# A minibinder for an ApeI dehydratase-like protein

The binder covers two neighbouring surfaces on its target, an ApeI dehydratase-like domain-containing protein from Cellvibrio. One is an exposed strand edge, which pairs with the binder's third strand. The other is a largely nonpolar patch beneath the binder's helix. All structures and binding effects here are computed, with none measured by experiment.

Target sequence: MNSSERLAQLRNQFSSTHWPRIDALHCREQQCVIDLFIGSDMHWLEGHFPQQPVVAGVVQTHWAGELAKYLFATGDECIRIDNLKFQQVILPGQSLQLTLDYSTGTTTAVKFRYSRDDTLFSEGKLVFNPPAASSDL

Starting binder: SRLMKVVNIRIEIEDEDGEEEVYELDVPLSEFHEFMKELEEFLIENKIKLLNMTADFIKEKEVN

Co-folded model of the target and the binder:
């Protein structure tokens, strides 16, 4: 599948007001870089937080996890979050990149990193239970 | 006895004086989302840095 078709599929899958606008997708075998625009009228801003409308860290982690599960063969079950860091808040109206680094072997994991230029917003590592292929034992 | 799914959470924060504080706790899996919301609100309001967090979802705990 070419990159234009992959982007169109991604936009179709994640097109509701629960998701940021996906402007670009650049994937290699073990890495995807996703350009995002954070809309100011997004549903996910409700109740987060009374003093300041920000993209909550749990929403950021959820977005990274669902995109990772869609883009890589991770399986559905996240069993651990490691090295979660919140460096700067993500505000409505911002354009930024989500970088997903997929690894396999002893563990199946995806590192995520939200950034723009030299600014790091957040990062973490999602560890997954391998796909149901383990039932073949 | 009954088993309940919990999330083991380890949190490292930096207070305003630059001192590192470490907390470890078990939170029922059903309460994890609300716990994270409340934690993040606390961090933002007090300008406290989250240096590191680990959440382990495969824990079970006996409930009396």
């Amino acid at each position: 599948m070419n990159s234009s078709e992959r982007l169109a599929q991604l936009r179709n899958q994640f097109s509701s007001t629960h998701w940021p606008r996906i402007d670009a997708l650049h994937c290699r075998e073990q890495q995807c870089v996703i350009d995002l625009f954070i809309g100011s009228d997004m549903h996910w801003l409700e109740g987060h937080f009374p003093q300041q409308p920000v993209v909550a860290g749990v929403v950021q982690t959820h977005w990274a996890g669902e995109l990772a599960k869609y883009l890589f063969a991770t399986g559905d079950e996240c069993i651990r979050i490691d090295n979660l860091k919140f460096q700067q808040v993500i505000l409505p109206g911002q354009s930024l990149q989500l970088t997903l680094d997929y690894s396999t072997g002893t563990t199946t994991a995806v590192k995520f990193r939200y950034s723009r230029d030299d600014t790091l917003f957040s990062e973490g590592k999602l560890v997954f239970n391998p796909p149901a292929a383990s039932s073949d034992l | 006895s009954r088993l309940m799914k919990v999330v083991n959470i380890r949190i490292e924060i930096e207070d305003e004086d630059g001192e590192e504080e470490v907390y470890e706790l078990d939170v029922p899996l059903s309460e994890f989302h609300e716990f994270m919301k409340e934690l993040e609100e606390f961090l933002i309001e007090n300008k406290i840095k989250l240096l590191n967090m680990t959440a382990d979802f495969i824990k079970e705990k006996e409930v009396n």

Each variant is built from and compared with the template, the best design so far. Swaps always refer to binder residues.

## The paired strand and the helix beside it

What does Ala55Arg do in the binder's third strand?

Prediction: Computed binding goes down sharply. Ala55 shares a backbone hydrogen bond with target Ile81, whereas the variant has no reliable bound structure. Arginine may be too bulky for the space between the chains.

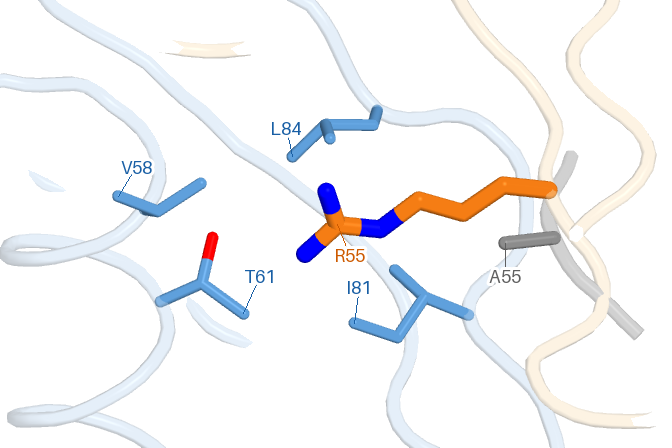
Ala55Arg near target Val58, Thr61, Ile81 and Leu84, with the old side chain gray, the new one orange and target residues blue. Here and below, any dashes link polar atoms that lie close in one sampled model; the text counts only contacts that most of the models share.

How does Glu41Arg/Ala55Pro fare?

Prediction: It is predicted to bind far worse. In the template, Glu41 rests on target Phe49 and Ala55 pairs with target Ile81; the variant cannot be placed with confidence. Proline lacks the backbone NH used in strand pairing, a plausible cause, though neither swap is isolated.

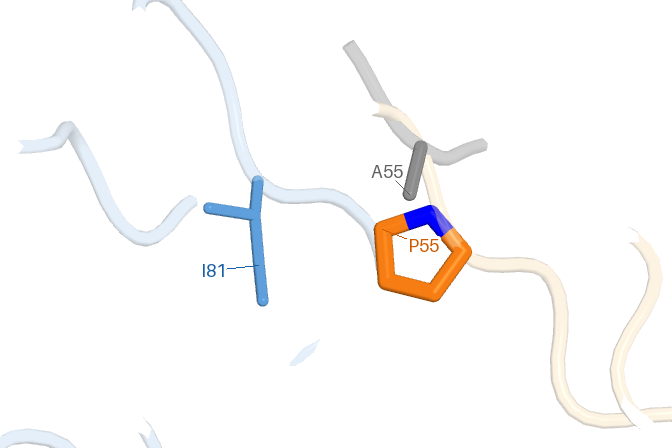
Ala55Pro beside target Ile81.

What follows from Glu40Thr/Leu51Tyr?

Prediction: The predicted effect is negative. Glu40 lies against target Phe49, Ala56 and Phe86 and hydrogen-bonds to the backbone of target Gly57. Threonine keeps only the Ala56 contact, while binder position 51 stays marginal. The shorter reach at 40 may outweigh new contacts from binder Ile44 and Asn52.

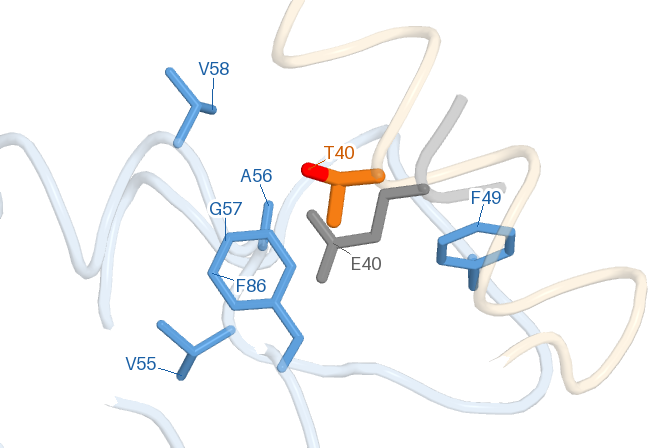
Glu40Thr among target Phe49, Ala56, Gly57 and Phe86.

What happens with Leu50Gln/Asp56Leu?

Prediction: Computed binding drops steeply, and no dependable complex emerges. On the template's third strand, Leu50 meets target Phe86 and Asp56 forms a salt bridge with target Arg80. Making the first polar or removing the second's charge could each be costly.

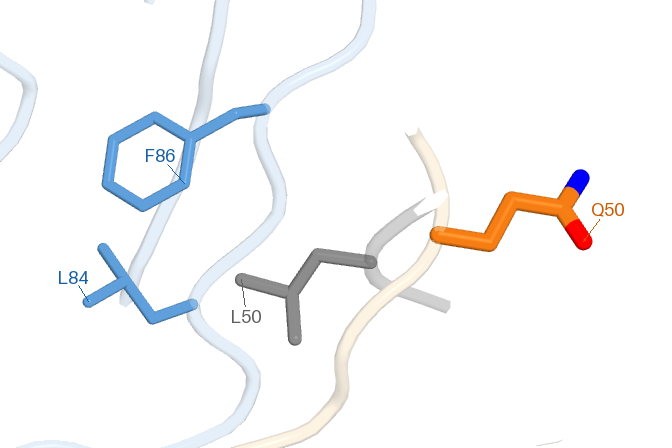
Leu50Gln near target Leu84 and Phe86.

## The rim and the loop after the strand

How does Glu45Val affect binding?

Prediction: Computed binding is essentially unchanged. Glu45, on the helix, has no lasting target contact, and valine only grazes target Gln51, suggesting a peripheral position. The swap is not kept.

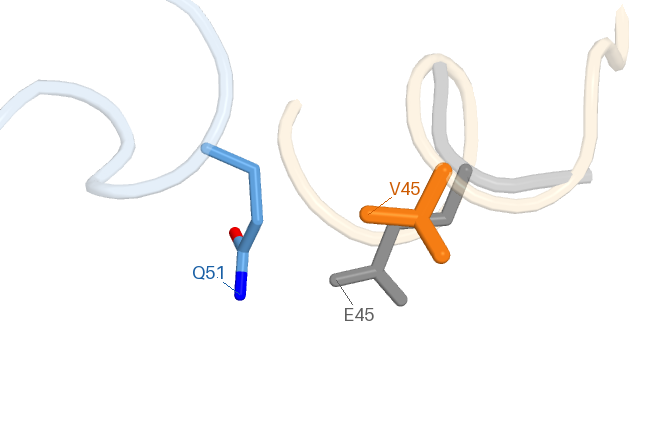
Glu45Val near target Gln51.

What about Thr54Glu?

Prediction: The predicted effect is neutral, so Thr54 stays. Threonine brushes the target strand from Arg80 to Asn83. Glutamate gains a salt bridge with target Arg80 but also approaches target Asp82, so attraction and repulsion may cancel.

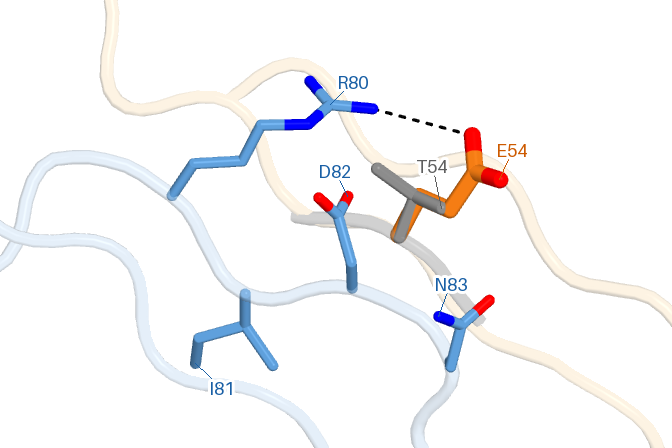
Thr54Glu beside target Arg80, Ile81, Asp82 and Asn83.

What does Ile58Thr do in the loop?

Prediction: Computed binding goes up sharply, and this variant becomes the template. Both side chains rest on target Ile79, so the contacts do not explain the gain. A smaller, more polar residue may simply suit this loop.

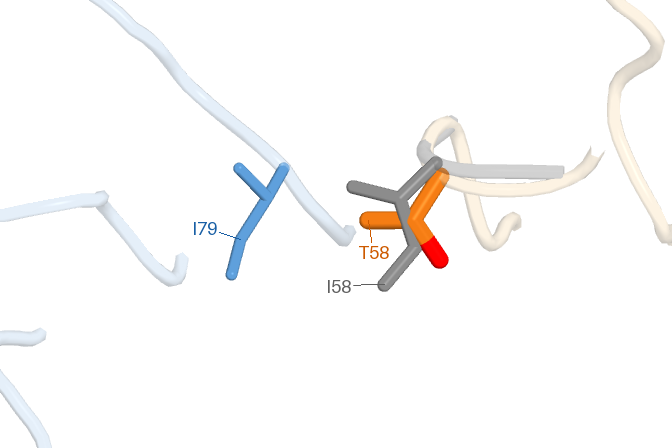
Ile58Thr beside target Ile79.

## Across the helix and strand faces

How does Met4Arg/Met36Asp compare?

Prediction: It is predicted to bind much worse, with no trustworthy bound arrangement. Met4, in the first strand, makes no steady target contact, and helix residue Met36 only skims target Leu84 in this template. Replacing these nonpolar residues with charges might disturb the binder's own fold or the interface.

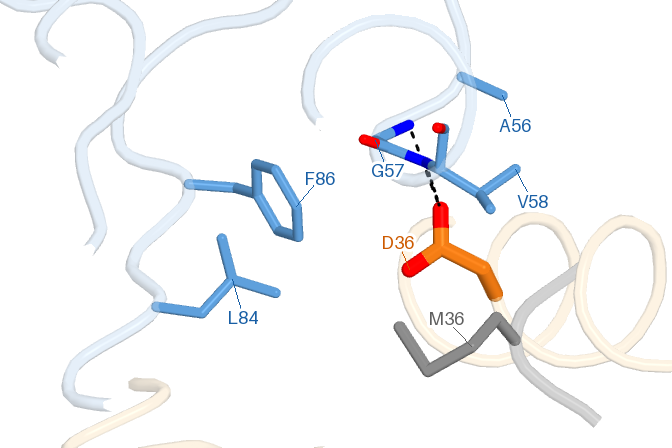
Met36Asp near target Ala56, Gly57, Val58, Leu84 and Phe86.

What comes of Met53Leu?

Prediction: Computed binding holds level, and the template is unchanged. Like methionine, leucine contacts target Leu84 and shares backbone hydrogen bonds with target Asn83 and Leu84. Binder Asn52 gains a hydrogen bond to the target Asn83 backbone, without evident benefit.

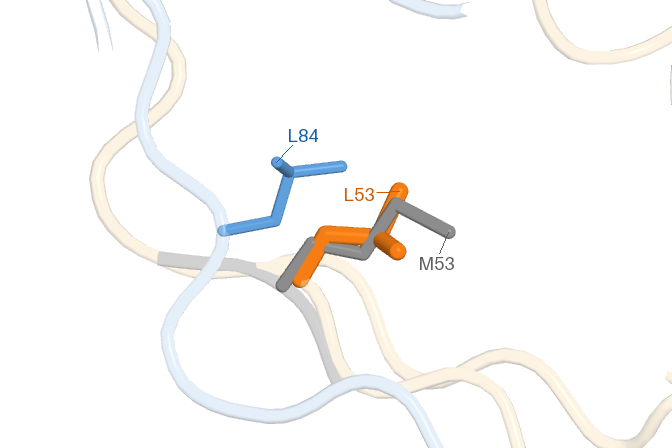
Met53Leu beside target Leu84.

And Glu41Ile/Asn52Trp?

Prediction: Computed binding goes down. Isoleucine keeps the contact with target Phe49, and tryptophan, like asparagine, only brushes target Asn83 to Lys85. Binder Glu40 loses its contact with target Phe86, so the cost may be indirect and could come from either swap.

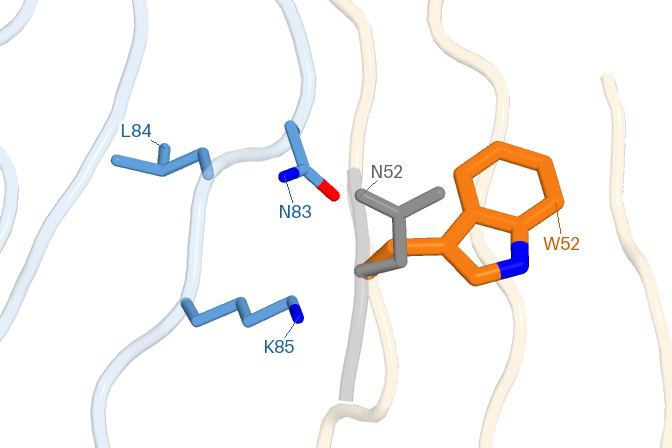
Asn52Trp beside target Asn83, Leu84 and Lys85.

What does Phe57Tyr/Thr58Ser do just beyond the strand?

Prediction: The predicted effect is strongly negative. Phe57 nestles against target Cys78, Ile79, Arg80 and Ile81. Tyrosine keeps the backbone hydrogen bond to target Ile79 but loses Cys78, while serine gives up threonine's contact with Ile79. The added hydroxyl, the missing methyl or both may loosen the loop's fit.

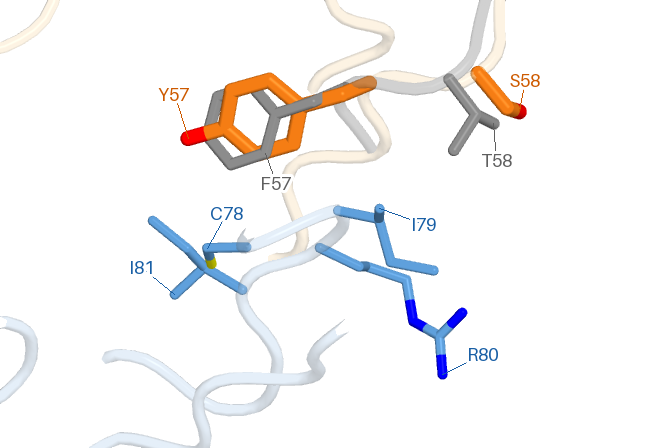
Phe57Tyr/Thr58Ser near target Cys78, Ile79, Arg80 and Ile81.

Where does Glu40Arg/Ala55Ser lead?

Prediction: Computed binding falls a long way, and the variant's position on the target is uncertain. Glu40 and Ala55 hydrogen-bond to the target backbone at Gly57 and Ile81, respectively. Arginine cannot replace glutamate as a hydrogen-bond acceptor, and serine adds polarity to a possibly tight site; either could contribute.

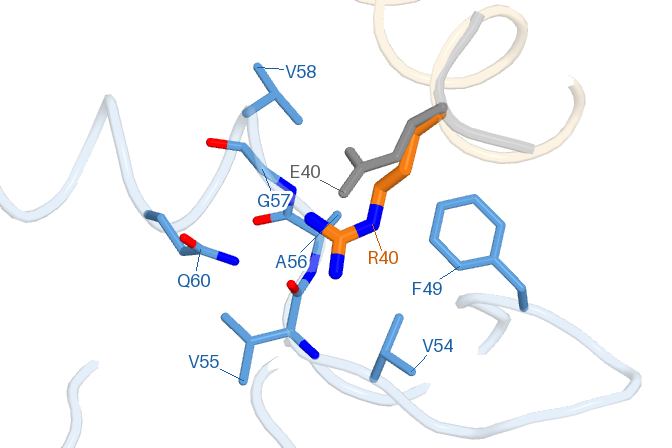
Glu40Arg, with the variant overlaid on the earlier design's pose, near target Phe49, Ala56, Gly57 and Gln60.

What is the effect of Leu50Tyr/Thr54Tyr?

Prediction: This variant is predicted to bind far worse. Leu50 contacts target Leu84 and Phe86 and pairs with the Phe86 backbone in this template. Tyr50 meets target Lys85 and Phe86 without that hydrogen bond, and binder Glu40 loses its Phe86 contact. Position 54 shifts from target Arg80 to Asp82 and Asn83, hydrogen-bonding to the latter. The two large rings may distort the strand pairing.

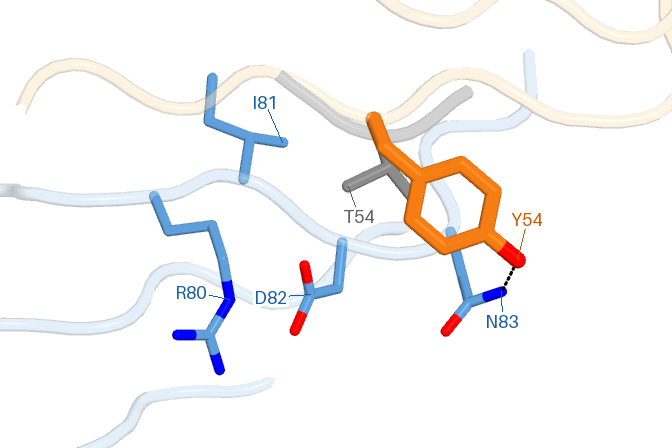
Thr54Tyr beside target Arg80, Ile81, Asp82 and Asn83.

## The helix over the nonpolar patch

What does His33Phe change?

Prediction: Computed binding stays about the same, so the template keeps His33. Histidine touches target Val58, and phenylalanine also reaches target Trp44 and Val59. The wider nonpolar contact brings no clear gain here.

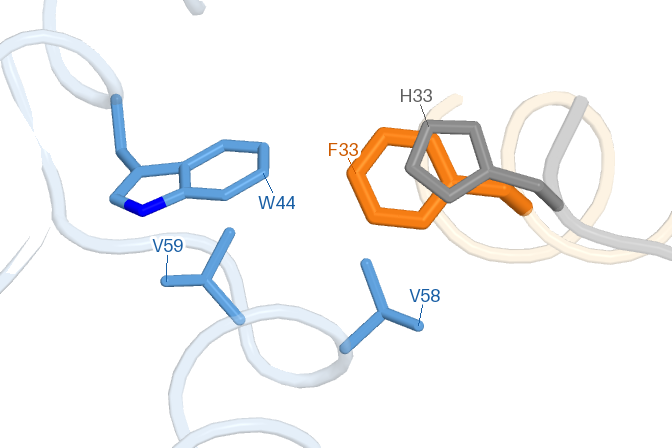
His33Phe near target Trp44, Val58 and Val59.

How does Lys37Ile perform?

Prediction: The predicted effect is positive, and Ile37 joins Thr58 in the template. Lysine leans on target His48, while isoleucine also meets target Phe49 and Val58. A branched, uncharged side chain probably suits this nonpolar patch better.

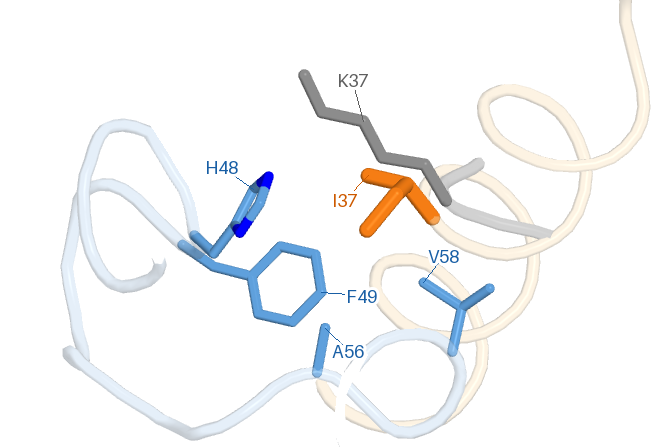
Lys37Ile among target His48, Phe49, Ala56 and Val58.

What about Glu40Val, one helical turn along?

Prediction: Computed binding goes down heavily. Valine retains target Phe49 but loses Ala56, Phe86 and the hydrogen bond to the Gly57 backbone. Binder Ile37 also loses touch with Phe49. This single swap suggests that glutamate's reach and hydrogen bonding matter even among nonpolar neighbours.

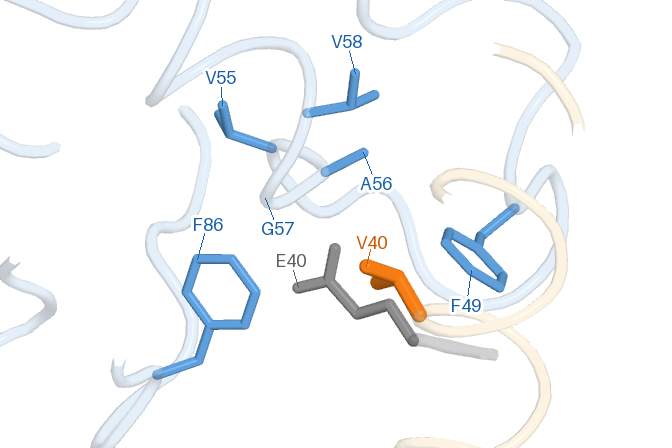
Glu40Val among target Phe49, Ala56, Gly57 and Phe86.

What happens with His33Phe/Met53Leu?

Prediction: The pair is predicted to bind better and is kept. Phe33 again adds target Trp44 and Val59 to the Val58 contact, and Leu53 preserves methionine's strand pairing and Leu84 contact. Binder Ala55 now nestles against target Ile81, while Leu50 loses target Leu84. Each swap alone was neutral before Ile37 arrived, so the gain may depend on their combination or on that background.

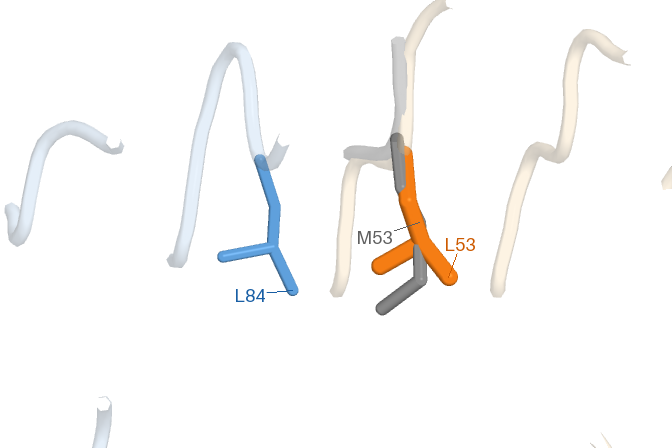
Met53Leu next to target Leu84.

## The whole interface

The best design carries His33Phe/Lys37Ile/Met53Leu/Ile58Thr and is predicted to bind far better than the start, with a confidently modelled interface.

Final binder: SRLMKVVNIRIEIEDEDGEEEVYELDVPLSEFFEFMIELEEFLIENKIKLLNLTADFTKEKEVN

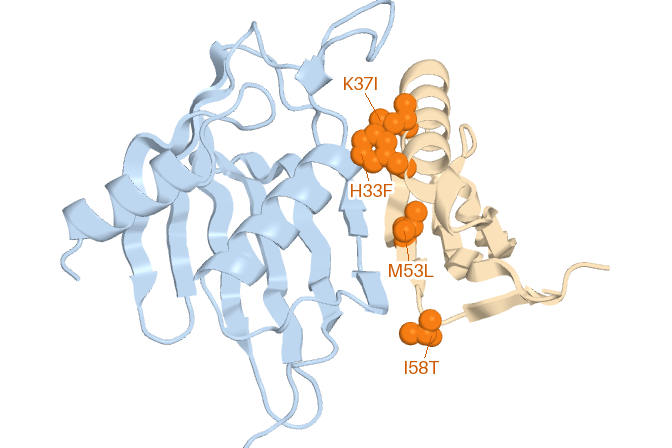
The final complex, with the target pale blue, the binder pale orange and side chains that differ from the start as orange spheres.

On the binder's helix, the predictions favor nonpolar side chains around one polar anchor. Ile37 covers target His48, Phe49 and Val58, with Phe33, Met36 and Ile44 extending that face, while Glu40 reaches the target Gly57 backbone.

Along the strand, they favor intact backbone pairing with target Ile81, Asn83 and Leu84, with leucine at binder position 50, leucine or methionine at 53 and a small alanine at 55. In the loop, they favor Phe57 and Thr58 against target Ile79.

The clearest things to avoid are a short nonpolar residue at binder position 40 and a bulky charged one at 55. Paired swaps also caution, less decisively, against a charge at 36, polar side chains at 50, and tyrosine at 57 together with serine at 58.